Biochemist: The target is the copper-zinc superoxide dismutase of Falsiroseomonas bella, and the binder is a 65-residue miniprotein.

Target sequence: MRKAFGLAFLLSLPLAAGTQAQAGLQPQLPEGTPQAQGSFIDPKGERIGSAHLADTPNGVLITVELRNLPPGVHAFHVHETGRCEADGGFRSAGGHYAPRGHQHGYLVQGGAHAGDMPNQQVGEDGMLRAQVMNDKVTLRPGEASLLDRDGSAIVLHAQADDHRSQPAGDAGGRIACAVIERRG

Starting design: YYYNYKNYRMIKAMRRIAYERAGDPDSPLGQFLRELEAGDADDPELRARLIRKYGRYFRPYRKEL

Structure prediction before any mutation:
Amino acid sequence: MRKAFGLAFLLSLPLAAGTQAQAGLQPQLPEGTPQAQGSFIDPKGERIGSAHLADTPNGVLITVELRNLPPGVHAFHVHETGRCEADGGFRSAGGHYAPRGHQHGYLVQGGAHAGDMPNQQVGEDGMLRAQVMNDKVTLRPGEASLLDRDGSAIVLHAQADDHRSQPAGDAGGRIACAVIERRG
Amino acid sequence: YYYNYKNYRMIKAMRRIAYERAGDPDSPLGQFLRELEAGDADDPELRARLIRKYGRYFRPYRKEL
């Protein structure tokens, strides 16, 4: 049975001593803002980072921090199933989250999937720190919910998404996966 | 590639049910998962083929689809 992780960084003291939370999120979200979190694991099953998600009036703000990644440009997607089984190369997460259909990619008429997001860049230190706004999904109930019956996952790929190749942007294997879980 | 929304939703439900119900990996539901995960999960032709091949084994769970 897999355990849900991601609480140690969220329990930091709220003191204004200039210490920032691990996820970089400021704690003063409007009361009742839906939130979610995830713990990234690599293909060996080792924890390498975290995600925080907040359902803002303008979309879901996704904040991620990962380490031990190969430098370069990596595809970054929401996948349709909340399962991150490293033994199977994270194929357990399924394909890109596409509750309203569409073809893959920003560069294709009839794209993109709701789970398609911009590529992420990793520097020579192996670190990724990023914020991405996804206004095609929600943490509230509904058709595009990331917290639906199947759950969802955030996946980083070995290669860049070319934003047009069908069905998934020719992004290569999956090098990190985080199950999206309600926070709270 | 042609996107078939019905097949997308059906495969999502079948995957969920198979993970929940397939205790034996050699059962039809377990075989479905292995074939699905051996292929490209974003491929519409794979989805259509697996629905045709395995759909009958999900009849007992049709209220959960």

What is the site like?

Structural biologist: It is mostly loops, with a short helical stretch at Arg91 and Ser92. All site residues are numbered 80 or above, so lower numbers belong to the binder. The structures are predictions, and every verdict on binding is computed from them rather than measured.

Biochemist: What does tyrosine 5 to alanine do, in the binder's first helix?

Structural biologist: It ranks better and becomes the running best. Tyr5 lay against the target's Pro99 and Arg100, hydrogen bonding to Glu143 and the Pro99 backbone. Ala5 makes no lasting contact, but the binder's Tyr3 gains a bond to the Gly101 backbone. Removing the ring may let its neighbor settle.

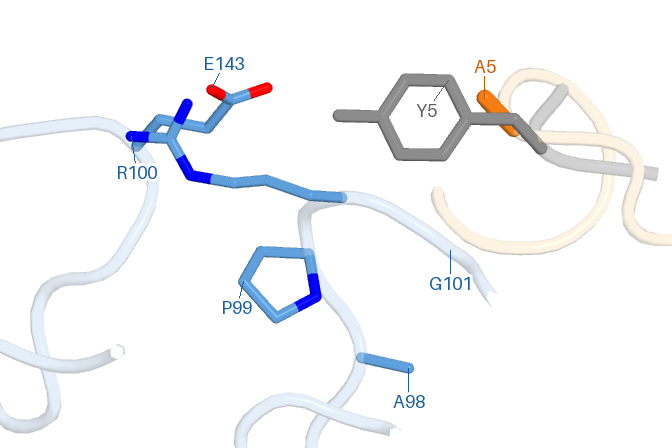
Tyrosine 5 to alanine near Pro99, Arg100 and Glu143, with the old side chain gray, the new one orange and target residues blue. Dashes in these pictures mark polar contacts in a single prediction; the text goes by what most predictions agree on, which may be fewer bonds.

Biochemist: And glutamate 37 to tyrosine, in the second helix, with glycine 39 to glutamate in the following loop?

Structural biologist: That mutant ranks far worse. Both original residues hydrogen bonded through their backbones to the target's Arg91. The mutant has no reliable placement, and this pair alone cannot tell us which mutation is responsible.

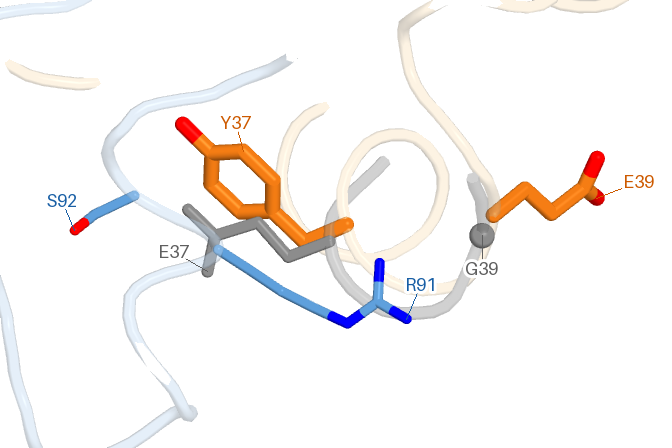
Glutamate 37 to tyrosine and glycine 39 to glutamate, beside the target's Arg91 and Ser92.

Biochemist: What about tyrosine 1 to histidine?

Structural biologist: It ranks about the same and is not kept. Tyr1 rested on the target's Gln166 and Pro167, with a backbone bond to Gln103, whereas His1 only grazes Gln103. Those terminal contacts appear dispensable.

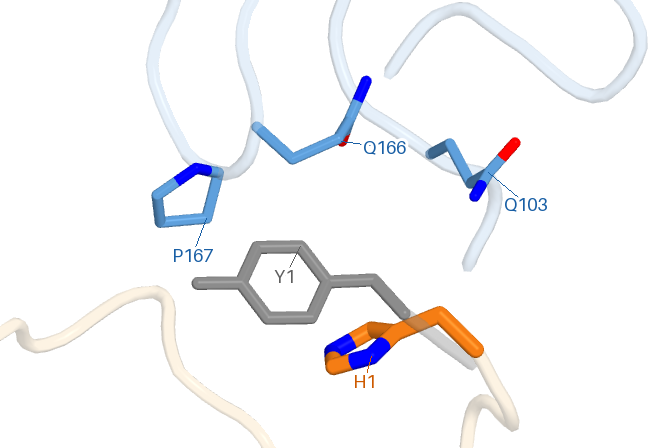
Tyrosine 1 to histidine, with the target's Gln103, Gln166 and Pro167.

Biochemist: How does alanine 38 to isoleucine fare, in the second helix?

Structural biologist: It comes out far behind in the prediction. Ala38 only brushed the target's Arg91, and Ile38 finds no stable partner. Nearby, the binder's Gly39 loses Arg91 and its Asp42 loses Ala168. The branched side chain may distort the adjoining loop.

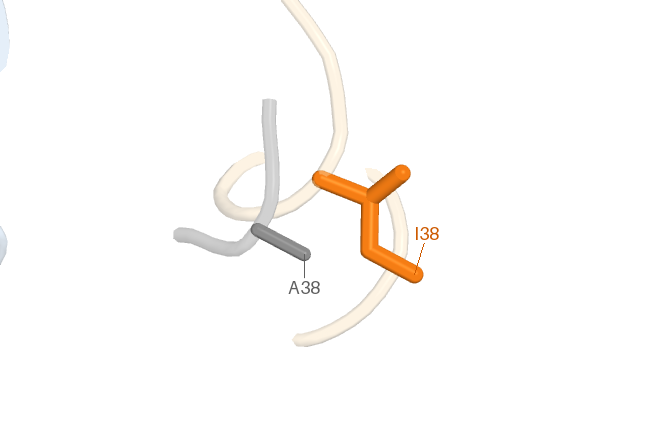
Alanine 38 to isoleucine, with no target residue near enough to draw.

Biochemist: Suppose we combine tyrosine 3 to phenylalanine, near the N-terminus, with arginine 16 to lysine in the first helix.

Structural biologist: Predicted binding is much weaker. Tyr3 hydrogen bonded to the target backbone at Ala98 and Gly101, while Arg16 formed a salt bridge with Asp150. The mutant cannot be placed with confidence, even though lysine preserves the charge.

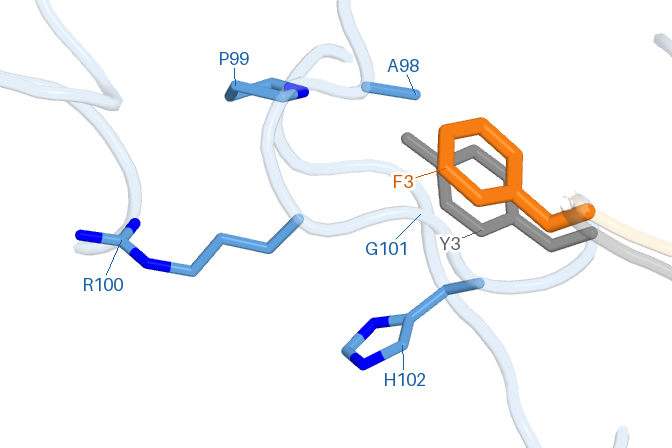
Tyrosine 3 to phenylalanine, beside the target loop from Ala98 to His102.

Biochemist: And tyrosine 3 to phenylalanine alone?

Structural biologist: It is predicted to be tolerated, with no gain, so it is not adopted. Phe3 loses the hydrogen bonds but still leans on the target's Gly101. The hydroxyl seems optional, which points to Lys16, alone or in combination, as the previous mutant's problem.

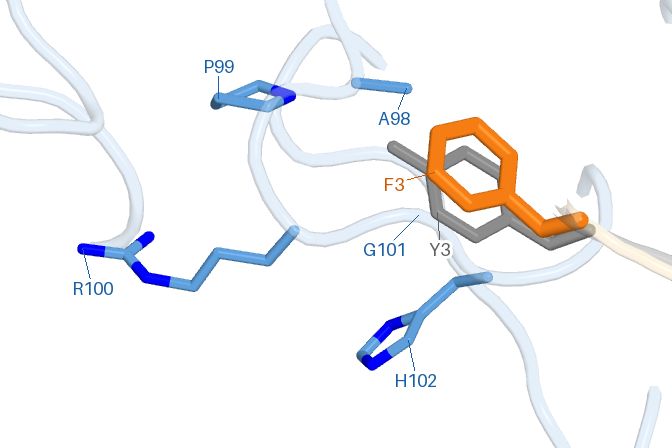
Tyrosine 3 to phenylalanine, with the target's Ala98, Arg100 and Gly101.

Biochemist: What happens with glycine 39 to methionine?

Structural biologist: The ranking is essentially unchanged, and Gly39 stays. The backbone bond to the target's Arg91 disappears, and Met39 has no persistent contact. The binder's Tyr1 lets go too, while its Tyr19 picks up Glu85, so losses and gains may cancel.

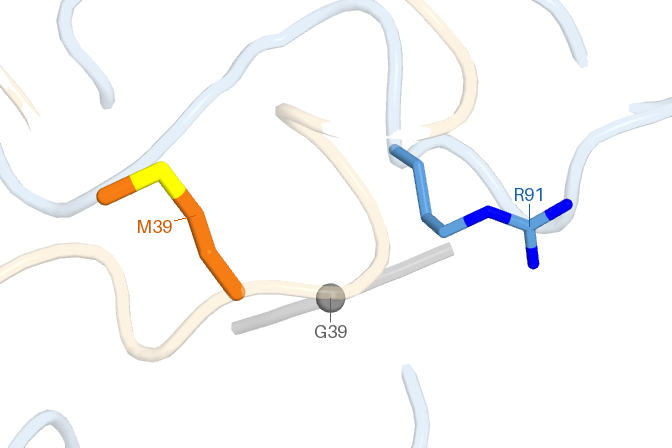
Glycine 39 to methionine, next to the target's Arg91.

Biochemist: What about arginine 16 to glycine?

Structural biologist: It ranks worse. Arg16 paired with the target's Asp150 and lay against Arg149 despite their like charges, and Gly16 hardly reaches either. The lost salt bridge is a plausible cause, and glycine can also loosen a helix.

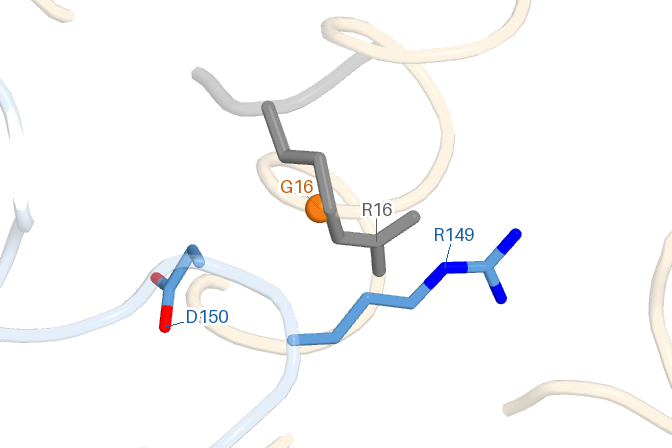
Arginine 16 to glycine, facing the target's Arg149 and Asp150.

Biochemist: How about lysine 12 to glutamate, in the first helix, with alanine 38 to serine?

Structural biologist: The pair is predicted to be severely damaging, and no dependable pose emerges. Lys12 formed salt bridges with the target's Asp148 and Asp150 and bonded to the Glu80 backbone. Glutamate would probably be repelled there, though Ser38, replacing an alanine that skimmed Arg91, may share the blame.

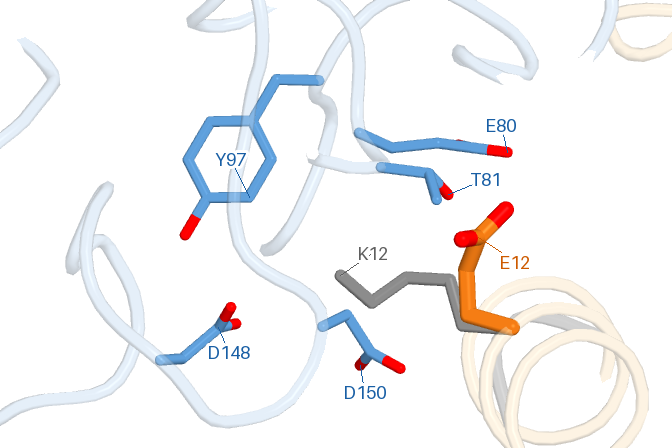
Lysine 12 to glutamate, laid onto the earlier design's pose near the target's Glu80, Asp148 and Asp150.

Biochemist: And glutamate 37 to tyrosine by itself?

Structural biologist: It ranks far worse, so it could account for the earlier pair's result. Tyr37 keeps the contacts with the target's Arg91 and adds Ser92, but the binder's Tyr19 loses Ser92 and its Asp40 loses Pro167. The ring may crowd Tyr19, and it removes a negative charge beside an arginine.

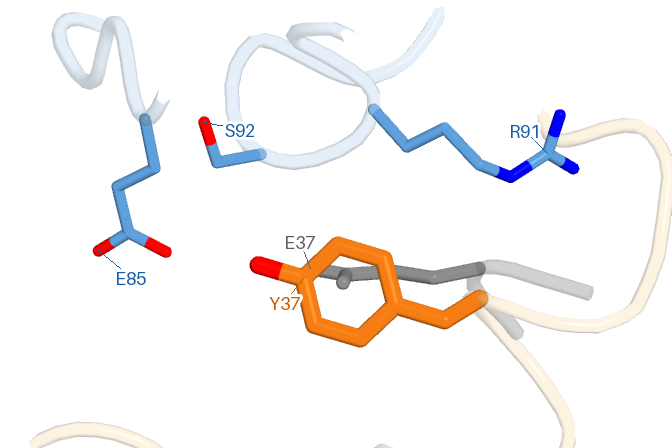
Glutamate 37 to tyrosine, with the target's Glu85, Arg91 and Ser92.

Biochemist: What of tyrosine 3 to asparagine plus arginine 15 to tyrosine, in the first helix?

Structural biologist: This mutant falls far behind in the prediction, with no trustworthy placement. It gives up the ring lying on the target's Gly101, along with Arg15's salt bridge to Glu80 and hydrogen bond to Thr81. Either loss could matter.

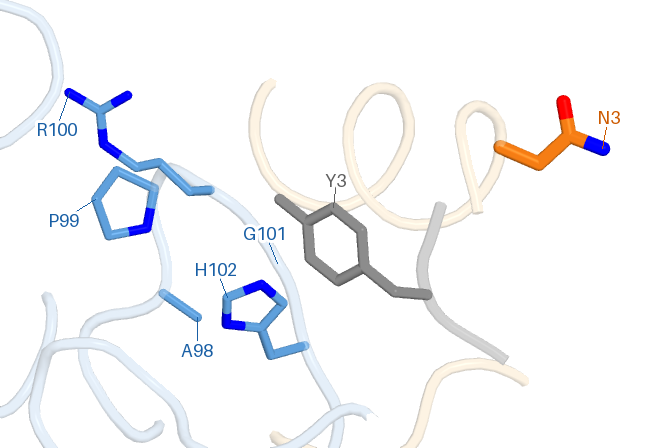
Tyrosine 3 to asparagine, laid onto the earlier design's pose beside target residues Ala98 to His102.

Biochemist: What does lysine 12 to arginine do?

Structural biologist: Predicted binding is stronger, making this the running best. Arg12 retains the lysine's contacts with the target's Glu80, Asp148 and Asp150, adds a hydrogen bond to the Gly151 backbone and packs against Tyr97. The binder's Arg47 also gains a salt bridge with Glu80. Arginine's broad guanidinium group probably reaches more acceptors in this acidic patch.

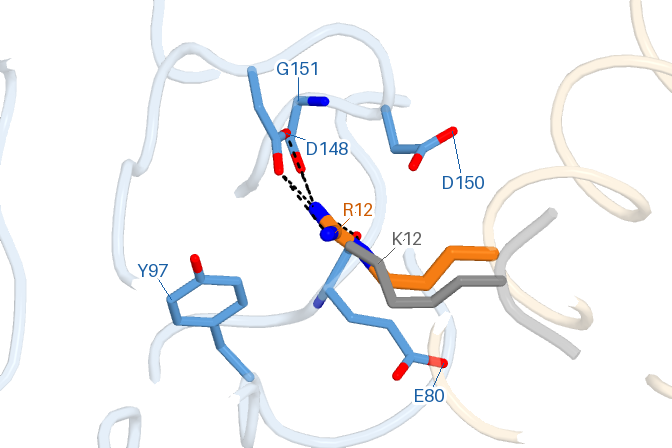
Lysine 12 to arginine, among the target's Glu80, Tyr97, Asp148, Asp150 and Gly151.

Biochemist: And tyrosine 8 to arginine, in the first helix, with aspartate 42 to threonine, in the loop after the second?

Structural biologist: Together they rank far worse. Tyr8 covered the target's Glu80, Ala98 and Pro99, while Asp42 bonded to the His96 backbone and touched Gly95 and Pro167. The mutant's position is too uncertain to show which replacement fits poorly.

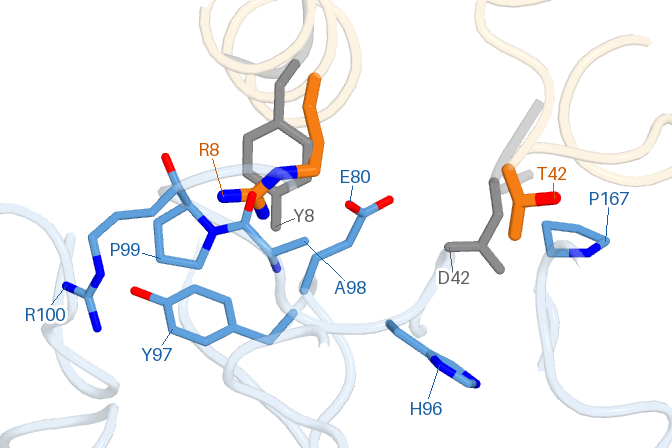
Tyrosine 8 to arginine and aspartate 42 to threonine, laid onto the earlier design's pose near the target's Glu80, His96, Ala98 and Pro167.

Biochemist: How do isoleucine 11 to threonine, in the first helix, and aspartate 42 to asparagine fare?

Structural biologist: They come out ahead in the prediction, and both enter the running best. Neither residue at position 11 holds on to the target. Asn42 keeps the aspartate's contacts and also nestles against His96, while the binder's Arg15 trades its bond to Thr81 for one to the Arg91 backbone.

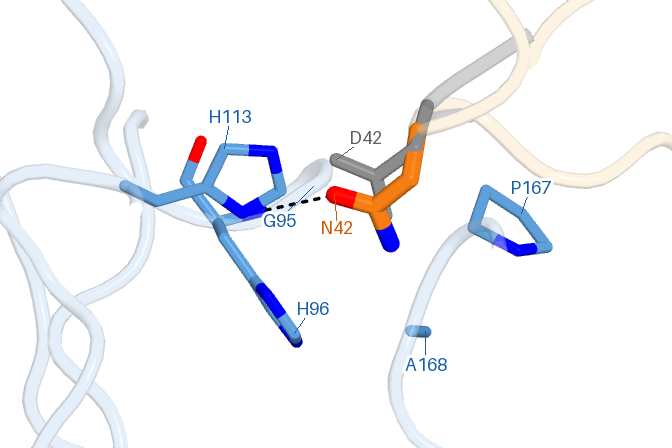
Aspartate 42 to asparagine, with the target's Gly95, His96 and Pro167.

Biochemist: What if we take asparagine 42 to aspartate, keeping Thr11?

Structural biologist: Predicted binding is much weaker, which singles out Asn42 as important. Asp42 makes nearly the same contacts, even adding the target's Ala168, so these explain little, although the binder's Arg15 loses its salt bridge with Glu80. A neutral amide may be easier to bury against this loop than a charged carboxylate.

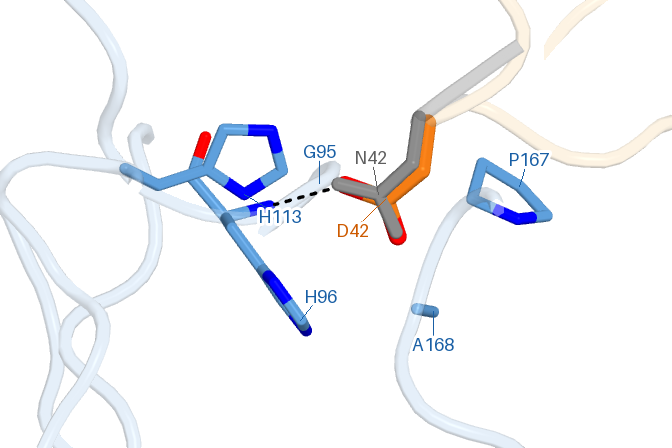
Asparagine 42 to aspartate, with the target's Gly95, His96, Pro167 and Ala168.

Biochemist: What about alanine 5 to methionine with tyrosine 8 to leucine?

Structural biologist: That combination ranks far worse and yields no convincing pose. Leucine cannot reproduce Tyr8's side-chain hydrogen bonding to the target backbone around His96 and Ala98. Methionine restores bulk where Ala5 only skirted Pro99, Arg100 and Gly101. Either could be responsible.

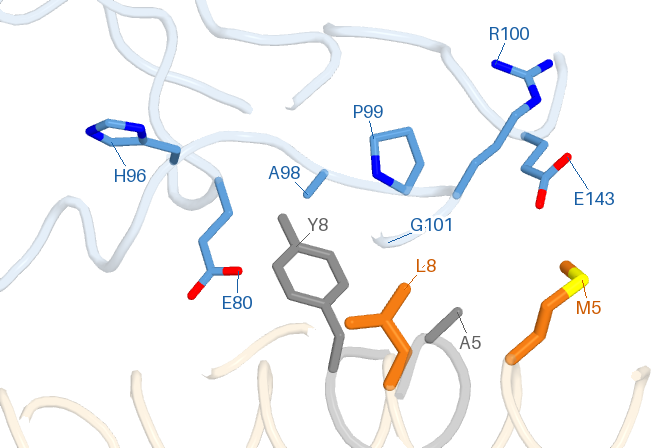
Alanine 5 to methionine and tyrosine 8 to leucine, near the target's His96, Ala98, Pro99 and Arg100.

Biochemist: And asparagine 7 to isoleucine, also in the first helix, with tyrosine 8 to asparagine?

Structural biologist: The pair is predicted to be advantageous and becomes the running best. Position 7 has no regular target contact before or after. Asn8 sheds the ring's packing and the His96 bond but still hydrogen bonds to the target's Ala98 backbone, while the binder's Arg15 loses its Glu80 salt bridge. These losses do not explain the gain, and neither mutation can be credited separately.

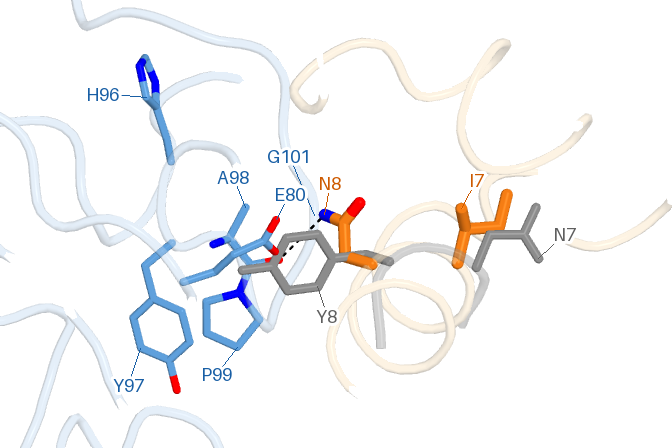
Asparagine 7 to isoleucine and tyrosine 8 to asparagine, near the target's Glu80, His96 and Ala98.

Biochemist: Which design is best overall?

Structural biologist: That one, carrying Ala5, Ile7, Asn8, Thr11, Arg12 and Asn42. It ranks far better than the start, and its predicted interface is confident.

Final design: YYYNAKINRMTRAMRRIAYERAGDPDSPLGQFLRELEAGDANDPELRARLIRKYGRYFRPYRKEL

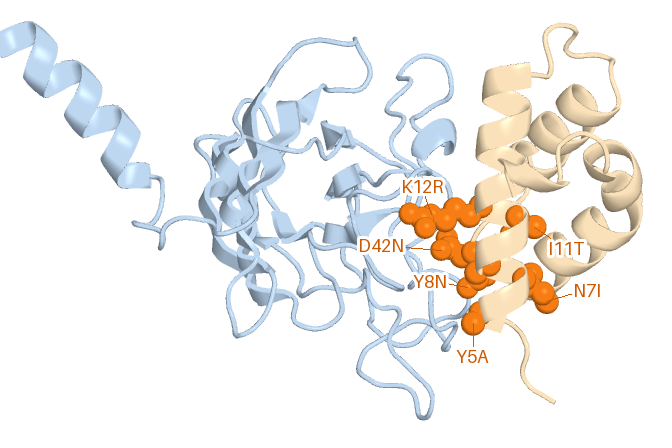
The whole final complex, with the target pale blue, the binder pale orange and side chains differing from the start as orange spheres.

Biochemist: So what does this target want from a binder?

Structural biologist: The predictions favor arginines facing its acidic patch: Arg12 between Glu80, Asp148 and Asp150, and Arg16 beside Asp150, supported by Arg47 at Glu80. Along the target loop from Gly95 to Gly101, they favor neutral hydrogen-bonding side chains, clearly Asn42 and more tentatively Asn8, with a small residue at position 5. Around the target's Arg91 and Ser92, the best design keeps Arg15, Tyr19 and Glu37. Positions 1 and 39 appear more forgiving, as does the hydroxyl of Tyr3.

The predictions argue against aspartate at 42, glycine at 16, tyrosine at 37 and isoleucine at 38. Glutamate at 12 and lysine at 16 also look risky, though each appears only alongside another mutation.